Engineer: The target is 2-oxo-4-hydroxy-4-carboxy-5-ureidoimidazoline decarboxylase: MTLDEFNLAPPETAAAMLLACAAIPEWSWDIIAARPFASADSLIEYAGALALRWRAKQVSNALARHPRIGERPVGHGADAGHSRREQSAVDPADARLAADLLEGNRRYEQRFGQVFLIHAAGRGGHDILARLRQRLEHSPEQEQRETALQLRKIALSRLQQELAPC

The starting design is an 87-residue minibinder: MDIQIAPDFRLTGTYYRRRNDDADDPDLRFRIIYVVRLFRGDRVSEFEDSFAALGESDEEIRRRADFSIRLAGALFIQKYLNDLARQ

The predicted pose of the binder on its target:
């Protein structure tokens, strides 16, 4: 979707794109209400500023809709497309890494009661595993802040991918 | 709100104003709490969320609450359809 298309889209169409970036209805509405944006950069900057103020309940609600790392998303919507690209960092032929990630995800969910969320752009599977193990040592408060930061990074990366062309 | 949002799905939604007494952001004096229920036969999914009411009129609040309830309903239906596709 181009910036001009976004600025003119019906609110429901614009909301669907934004919710594919992060499933936070208040965030999507606040962005839509600020249309029109003069540039893609101004849209992304505004969306990012709003995301810095996401409350813990908003983040937890969004995580309840987010697939686990290694979960295979289905469908043809923008949300499923983003999830497939984000999962590509894990080499399925590395059986030891896959087993360690599965066990790490299990421990993380048991400890924090939520899925492990990380913006994986440019990270290899071993780096992801190292970060997962490091974050297992966090307090609940530290991990909540880290999770919100990662969701913001994912949402803005997805928003940049949704806005075309360069 | 009480609508048949799709052939097998009935959506209900209500909303109310709550005073936000948290000191961290005094400009957010009120929040609109909305509760969404999605009925699929005998199964009910319930969801609660909110948005800041920054001096909006009662009509603007109604429009935003109605939109937010429909949006939450659409998200639930999409999740249900995605879950079916995995089976």
């Amino acid at each position: 979707m181009t910036l001009d298309e976004f600025n003119l889209a019906p609110p429901e169409t614009a909301a669907a794109m934004l919710l594919a970036c992060a499933a936070i209805p208040e965030w999507s509405w606040d962005i839509i209400a600020a249309r029109p944006f003069a540039s893609a950069d101004s849209l992304i900057e505004y969306a990012g500023a709003l995301a810095l103020r996401w409350r813990a309940k908003q983040v937890s609600n969004a995580l309840a809709r987010h697939p686990r790392i290694g979960e295979r998303p289905v469908g043809h919507g923008a949300d499923a497309g983003h999830s497939r690209r984000e999962q590509s960092a894990v080499d399925p032929a590395d059986a030891r890494l896959a087993a360690d990630l599965l066990e790490g995800n299990r421990r993380y969910e048991q400890r924090f009661g939520q899925v492990f969320l990380i913006h994986a752009a440019g990270r290899g599977g071993h780096d992801i595993l190292a970060r997962l193990r490091q974050r297992l040592e966090h307090s609940p408060e530290q991990e909540q802040r880290e999770t919100a930061l990662q969701l913001r990074k994912i949402a803005l990366s997805r928003l940049q991918q949704e806005l075309a062309p360069c | 709100m009480d609508i048949q949002i799709a052939p097998d799905f009935r959506l209900t939604g209500t909303y109310y104003r709550r005073r936000n007494d948290d000191a961290d952001d005094p400009d957010l004096r009120f929040r609109i709490i909305y509760v969404v229920r999605l009925f699929r036969g005998d199964r009910v999914s319930e969801f609660e969320d909110s948005f800041a009411a920054l001096g909006e009129s009662d009509e603007e609040i109604r429009r935003r609450a109605d939109f937010s309830i429909r949006l939450a309903g659409a998200l639930f239906i999409q999740k249900y359809l995605n879950d079916l596709a995995r089976q």

How does it sit?

Analyst: The structures and binding changes here are all computed, not measured. The binder's first helix lays Phe67, Leu71 and Leu75 across a helical target surface that includes Pro11, Ala15, Leu19 and Trp29. Its fourth strand runs past target Glu26, Arg55 and Asn61. Binder Arg31, Arg64 and Arg86 form salt bridges with target Glu26, Asp30 and Glu71, respectively.

Engineer: Quick sanity check on F76L: gain, loss, or wash?

Analyst: A large predicted gain, and the new baseline. Phe76, on the binder helix, has no stable target contact, and leucine only grazes target Arg65. Elsewhere, binder Phe47, Arg64 and Phe67 pick up target Pro25, Glu26 and Ile32, respectively, while Ala52 loses its backbone hydrogen bond to target Glu26. The smaller side chain may let the binder settle better.

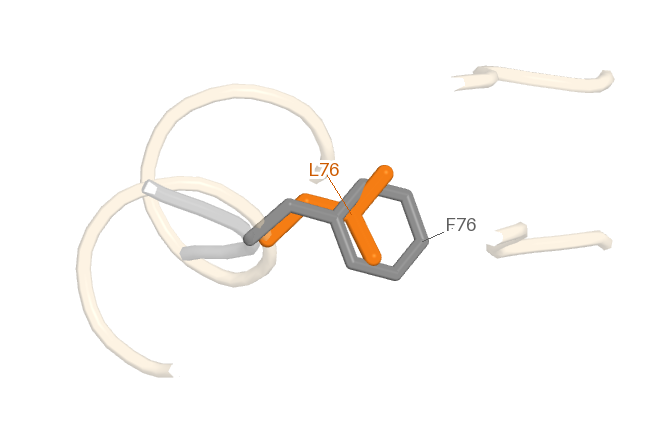
F76L, with no target residue near enough to draw; close-ups show old side chains in gray, new ones in orange and target residues in blue. Here and below, any dashes link polar atoms that lie close in one sampled model; the description keeps to bonds found in a majority of the models.

Engineer: I only have budget for candidates that improve binding. Does L75F qualify?

Analyst: It doesn't; predicted binding falls sharply. Binder Leu75 nestles against target Leu19, Ala23 and Pro25, whereas the phenylalanine candidate has no reliable placement. That hydrophobic patch may be too tight for a rigid ring.

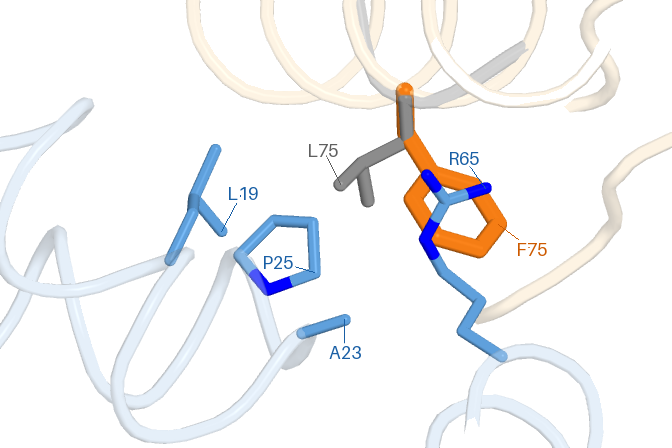
L75F overlaid on the baseline pose, with target Leu19, Ala23, Pro25 and Arg65.

Engineer: Could F67M with Q78Y cost the binder some of its grip?

Analyst: Yes, the predicted grip loosens greatly. On the binder helix, Phe67 covers target Pro11, Ala15, Trp29 and Ile32, while Gln78 has no consistent partner. The candidate's pose is uncertain. Losing the aromatic ring is a plausible cause, but neither mutation is isolated.

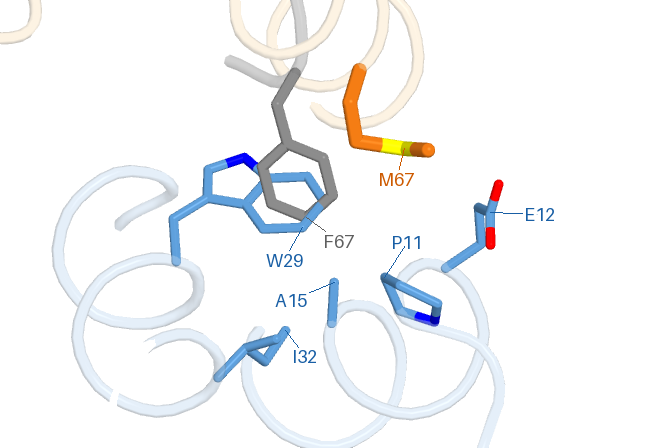
F67M, with target Pro11, Glu12, Ala15, Trp29 and Ile32.

Engineer: A52P with L71M: gain, loss, or wash?

Analyst: A large predicted loss. Binder Ala52 brushes target Glu26, and binder Leu71 rests on target Ala15, Leu19 and Pro25. With both mutated, no dependable pose emerges. Proline could distort the strand, or flexible methionine could fit less snugly.

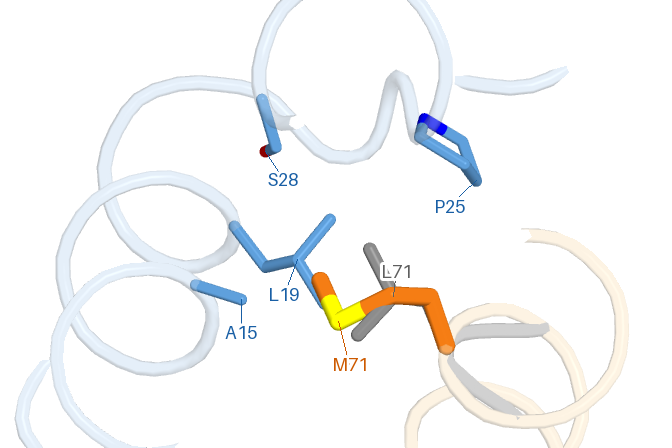
L71M overlaid on the baseline pose, with target Ala15, Leu19, Pro25 and Ser28.

Engineer: Does A72L earn a place in my budget?

Analyst: It does; predicted binding goes up, making this the baseline. Ala72 on the binder helix skims target Pro25, whereas leucine leans on target Arg65. The pose shifts, and that arginine gains a backbone hydrogen bond with binder Glu48 and a salt bridge with binder Asp49. Binder Ala52 also regains its bond to target Glu26. These apparently outweigh binder Phe47 leaving target Pro25 and Asn61, and Asp49 leaving target Arg55.

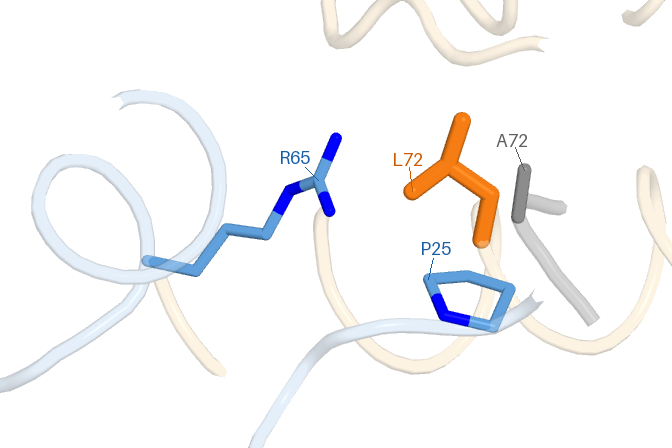
A72L, with target Pro25 and Arg65.

Engineer: Could K79H with R86K weaken the hold?

Analyst: Yes, the modelled hold is much weaker. At binder helix position 79, either residue only grazes target Ala64 and Arg65. Binder Arg86 bridges to target Glu71, despite lying near positive target Arg68, while lysine keeps no lasting contact. The lost bridge may matter, though the histidine could contribute.

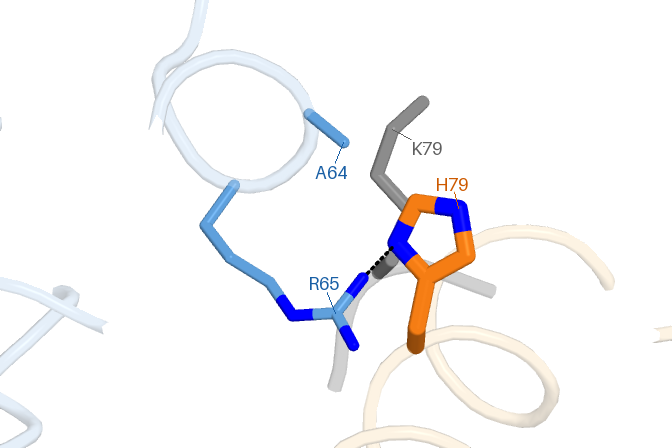
K79H, with target Ala64 and Arg65.

Engineer: Quick check on E59A: gain, loss, or wash?

Analyst: A large predicted loss. Neither residue at this binder helix position holds onto the target, so direct contacts don't explain it. The pose shifts, however, and binder Phe47 and Glu48 both lose target Arg65, suggesting an indirect effect.

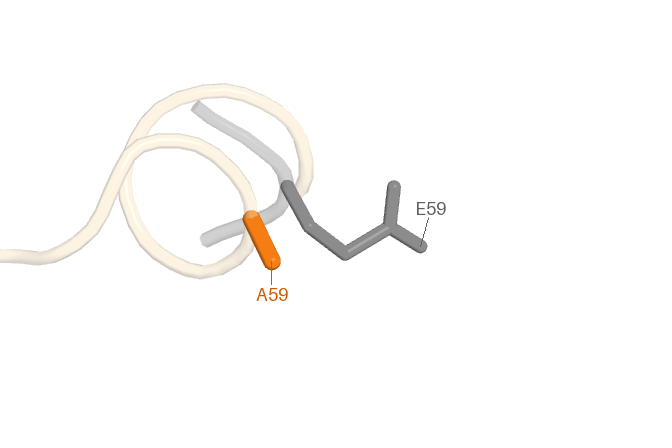
E59A, with no target residue near enough to draw.

Engineer: Does A52L with N82H qualify as an improvement?

Analyst: It doesn't; expected binding drops steeply. In the baseline, binder Ala52 makes a backbone hydrogen bond to target Glu26, and Asn82, late in the binder helix, bonds to the backbone of target Val74. The candidate can't be placed reliably. Either bulkier side chain might disturb those bonds.

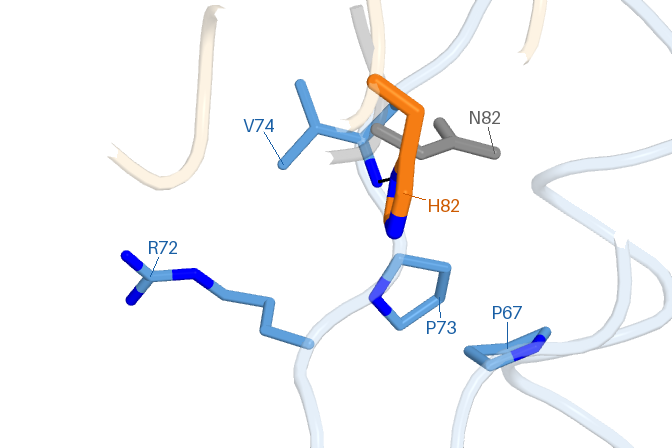
N82H, with target Pro67, Arg72, Pro73 and Val74.

Engineer: Could F67L with Q78Y cost some grip?

Analyst: Yes, the predicted grip loosens greatly. Binder Phe67 lies against target Pro11, Glu12, Ala15 and Trp29, and in this baseline binder Gln78 hydrogen-bonds to the target's Val74 backbone. The candidate has no trustworthy pose. Leucine may cover less surface than the ring, but Q78Y accompanies both this mutation and F67M, so it could explain both losses.

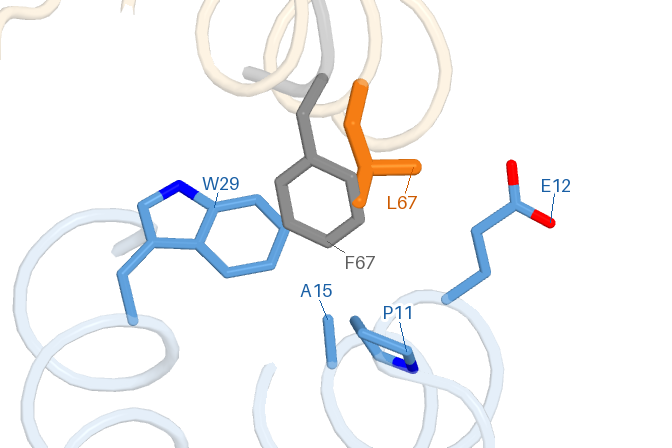
F67L, with target Pro11, Glu12, Ala15 and Trp29.

Engineer: E60A with R63E: gain, loss, or wash?

Analyst: A predicted gain, and both join the baseline. Neither binder helix position engages the target steadily, before or after. Binder Asp49 newly meets target Pro25, but the contacts offer little explanation. Altered charge along the helix might act indirectly.

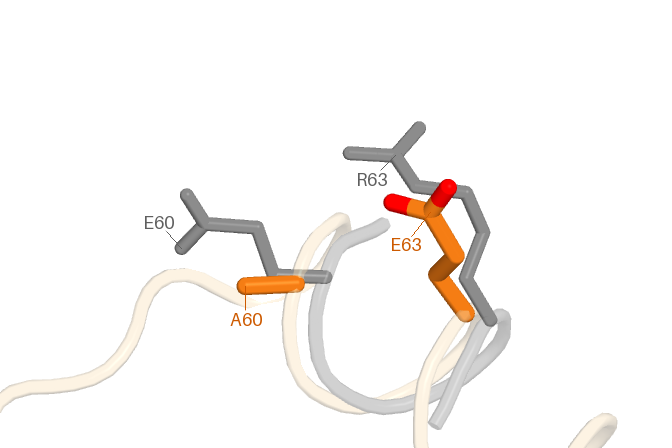
E60A and R63E, with no target residue near enough to draw.

Engineer: Is K79D with N82R worth the budget?

Analyst: It isn't; computed binding goes far down. Binder Lys79 only brushes target Ala64, while aspartate forms a salt bridge with target Arg65. Binder Asn82 has no firm contact in this baseline, and arginine reaches target Val74 but brings positive charge near Arg65. Binder Leu75 gains contact with that target arginine, yet the strand's Phe47 and Glu48 lose it, and Asp49 leaves target Pro25.

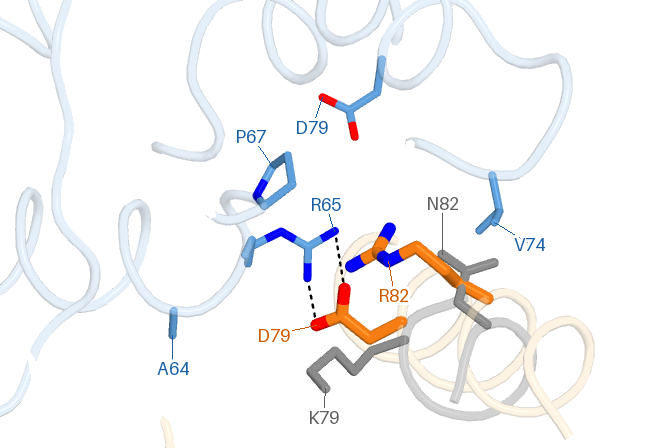
N82R and K79D, with target Ala64, Arg65, Pro67 and Val74.

Engineer: Could K79D alone loosen the grip?

Analyst: Yes, the predicted grip is far looser even without N82R. Binder Asp79 presses against target Arg65 and pairs with its charge, and binder Arg64 gains a bridge to target Asp30. But the same strand contacts disappear. The aspartate may compete with the strand for Arg65, so an attractive charge pair could cost more than it brings.

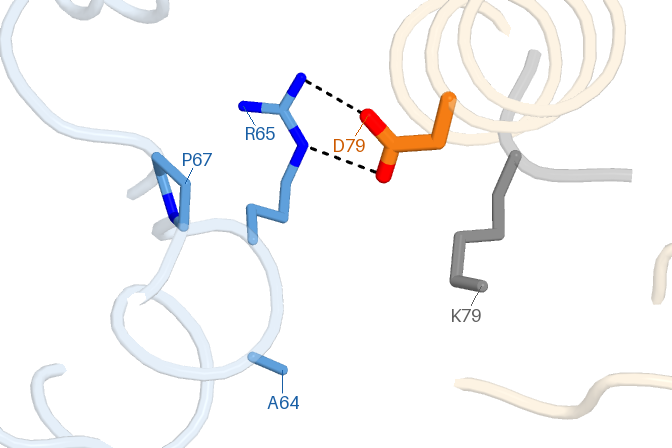
K79D, with target Ala64, Arg65 and Pro67.

Engineer: Sanity check on F67I with L72E: gain, loss, or wash?

Analyst: A heavy predicted loss. Binder Phe67 sits on target Pro11, Glu12 and Trp29, while binder Leu72 now just skims target Pro25 and Arg65. The candidate's placement is unresolved. Isoleucine may replace a flat ring poorly, or glutamate may be costly to bury.

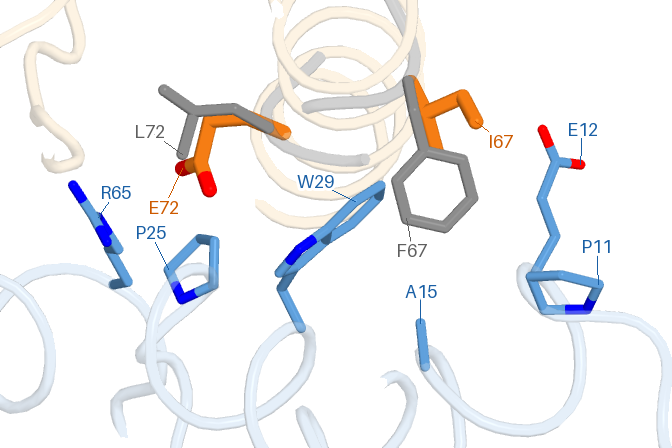
F67I and L72E overlaid on the baseline pose, with target Pro11, Glu12, Ala15, Pro25, Trp29 and Arg65.

Engineer: Does F47L with L75P qualify for my budget?

Analyst: It doesn't; predicted binding falls a long way. Binder Phe47 rests on target Arg65, and binder Leu75 on target Leu19 and Ala23. Neither replacement keeps a stable contact, though the pose shifts and binder Leu72 settles onto target Pro25. Proline probably disrupts the helix, but its effect can't be separated from that of F47L.

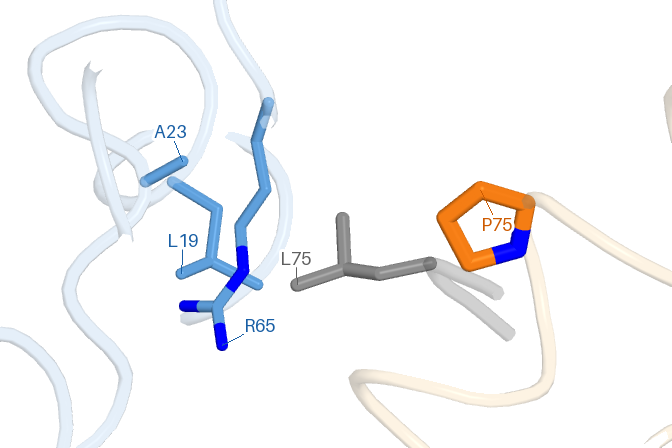
L75P, with target Leu19, Ala23 and Arg65.

Engineer: Could S50D with L72A cost the binder some grip?

Analyst: No, the predicted grip tightens, and both are kept. Ser50 on the binder strand only grazes target Glu26 and Arg55. Aspartate forms salt bridges with target Arg55 and Lys57, plus a backbone hydrogen bond to Arg55. Binder position 72 returns to alanine, lightly touching target Pro25. As the pose shifts, binder Tyr34 replaces Arg31 at target Glu26, binder Phe47 and Glu48 release target Arg65, and Phe47 regains target Pro25. Charge matching plausibly helps, though neither mutation is isolated here.

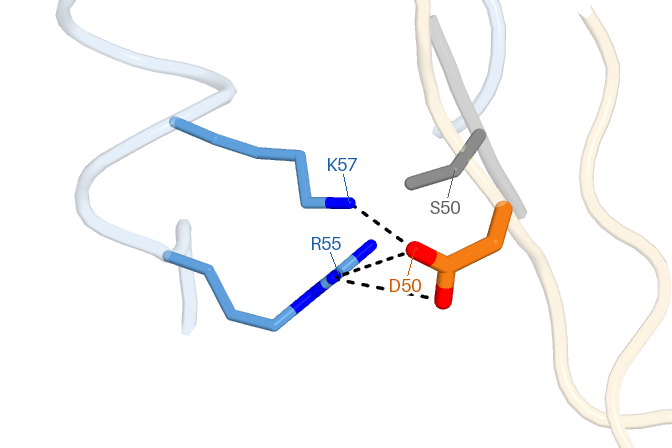
S50D, with target Arg55 and Lys57.

Engineer: Which design is best overall?

Analyst: That candidate, which differs from the start by S50D, E60A, R63E and F76L. It has a confidently modelled interface and far better predicted binding than the start. Its sequence is: MDIQIAPDFRLTGTYYRRRNDDADDPDLRFRIIYVVRLFRGDRVSEFEDDFAALGESDEAIRERADFSIRLAGALLIQKYLNDLARQ

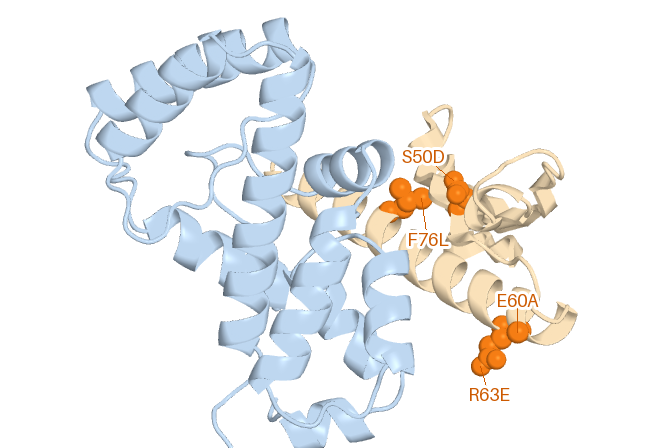
The final complex, with the target pale blue, the binder pale orange and side chains that differ from the start as orange spheres.

Engineer: What does this target want from a binder?

Analyst: The predictions favor a hydrophobic helix face, with aromatic Phe67 against target Pro11, Trp29 and Ile32, and Leu71 and Leu75 over target Leu19 and Pro25. Around it they favor complementary polar groups: acidic binder residues 48 to 50 facing target Arg55 and Lys57, binder Arg64 and Arg70 facing target Glu26, Asp30 and Glu12, and binder Tyr34 and Ser68 hydrogen-bonding to target Glu26. Leucine is preferred to phenylalanine at both binder positions 75 and 76.

They also disfavor K79D, despite its salt bridge, and E59A, despite its lack of target contact. Candidates that replace binder Phe67 or put proline into the contacting strand or helix fare poorly too, though that evidence comes only from paired mutations.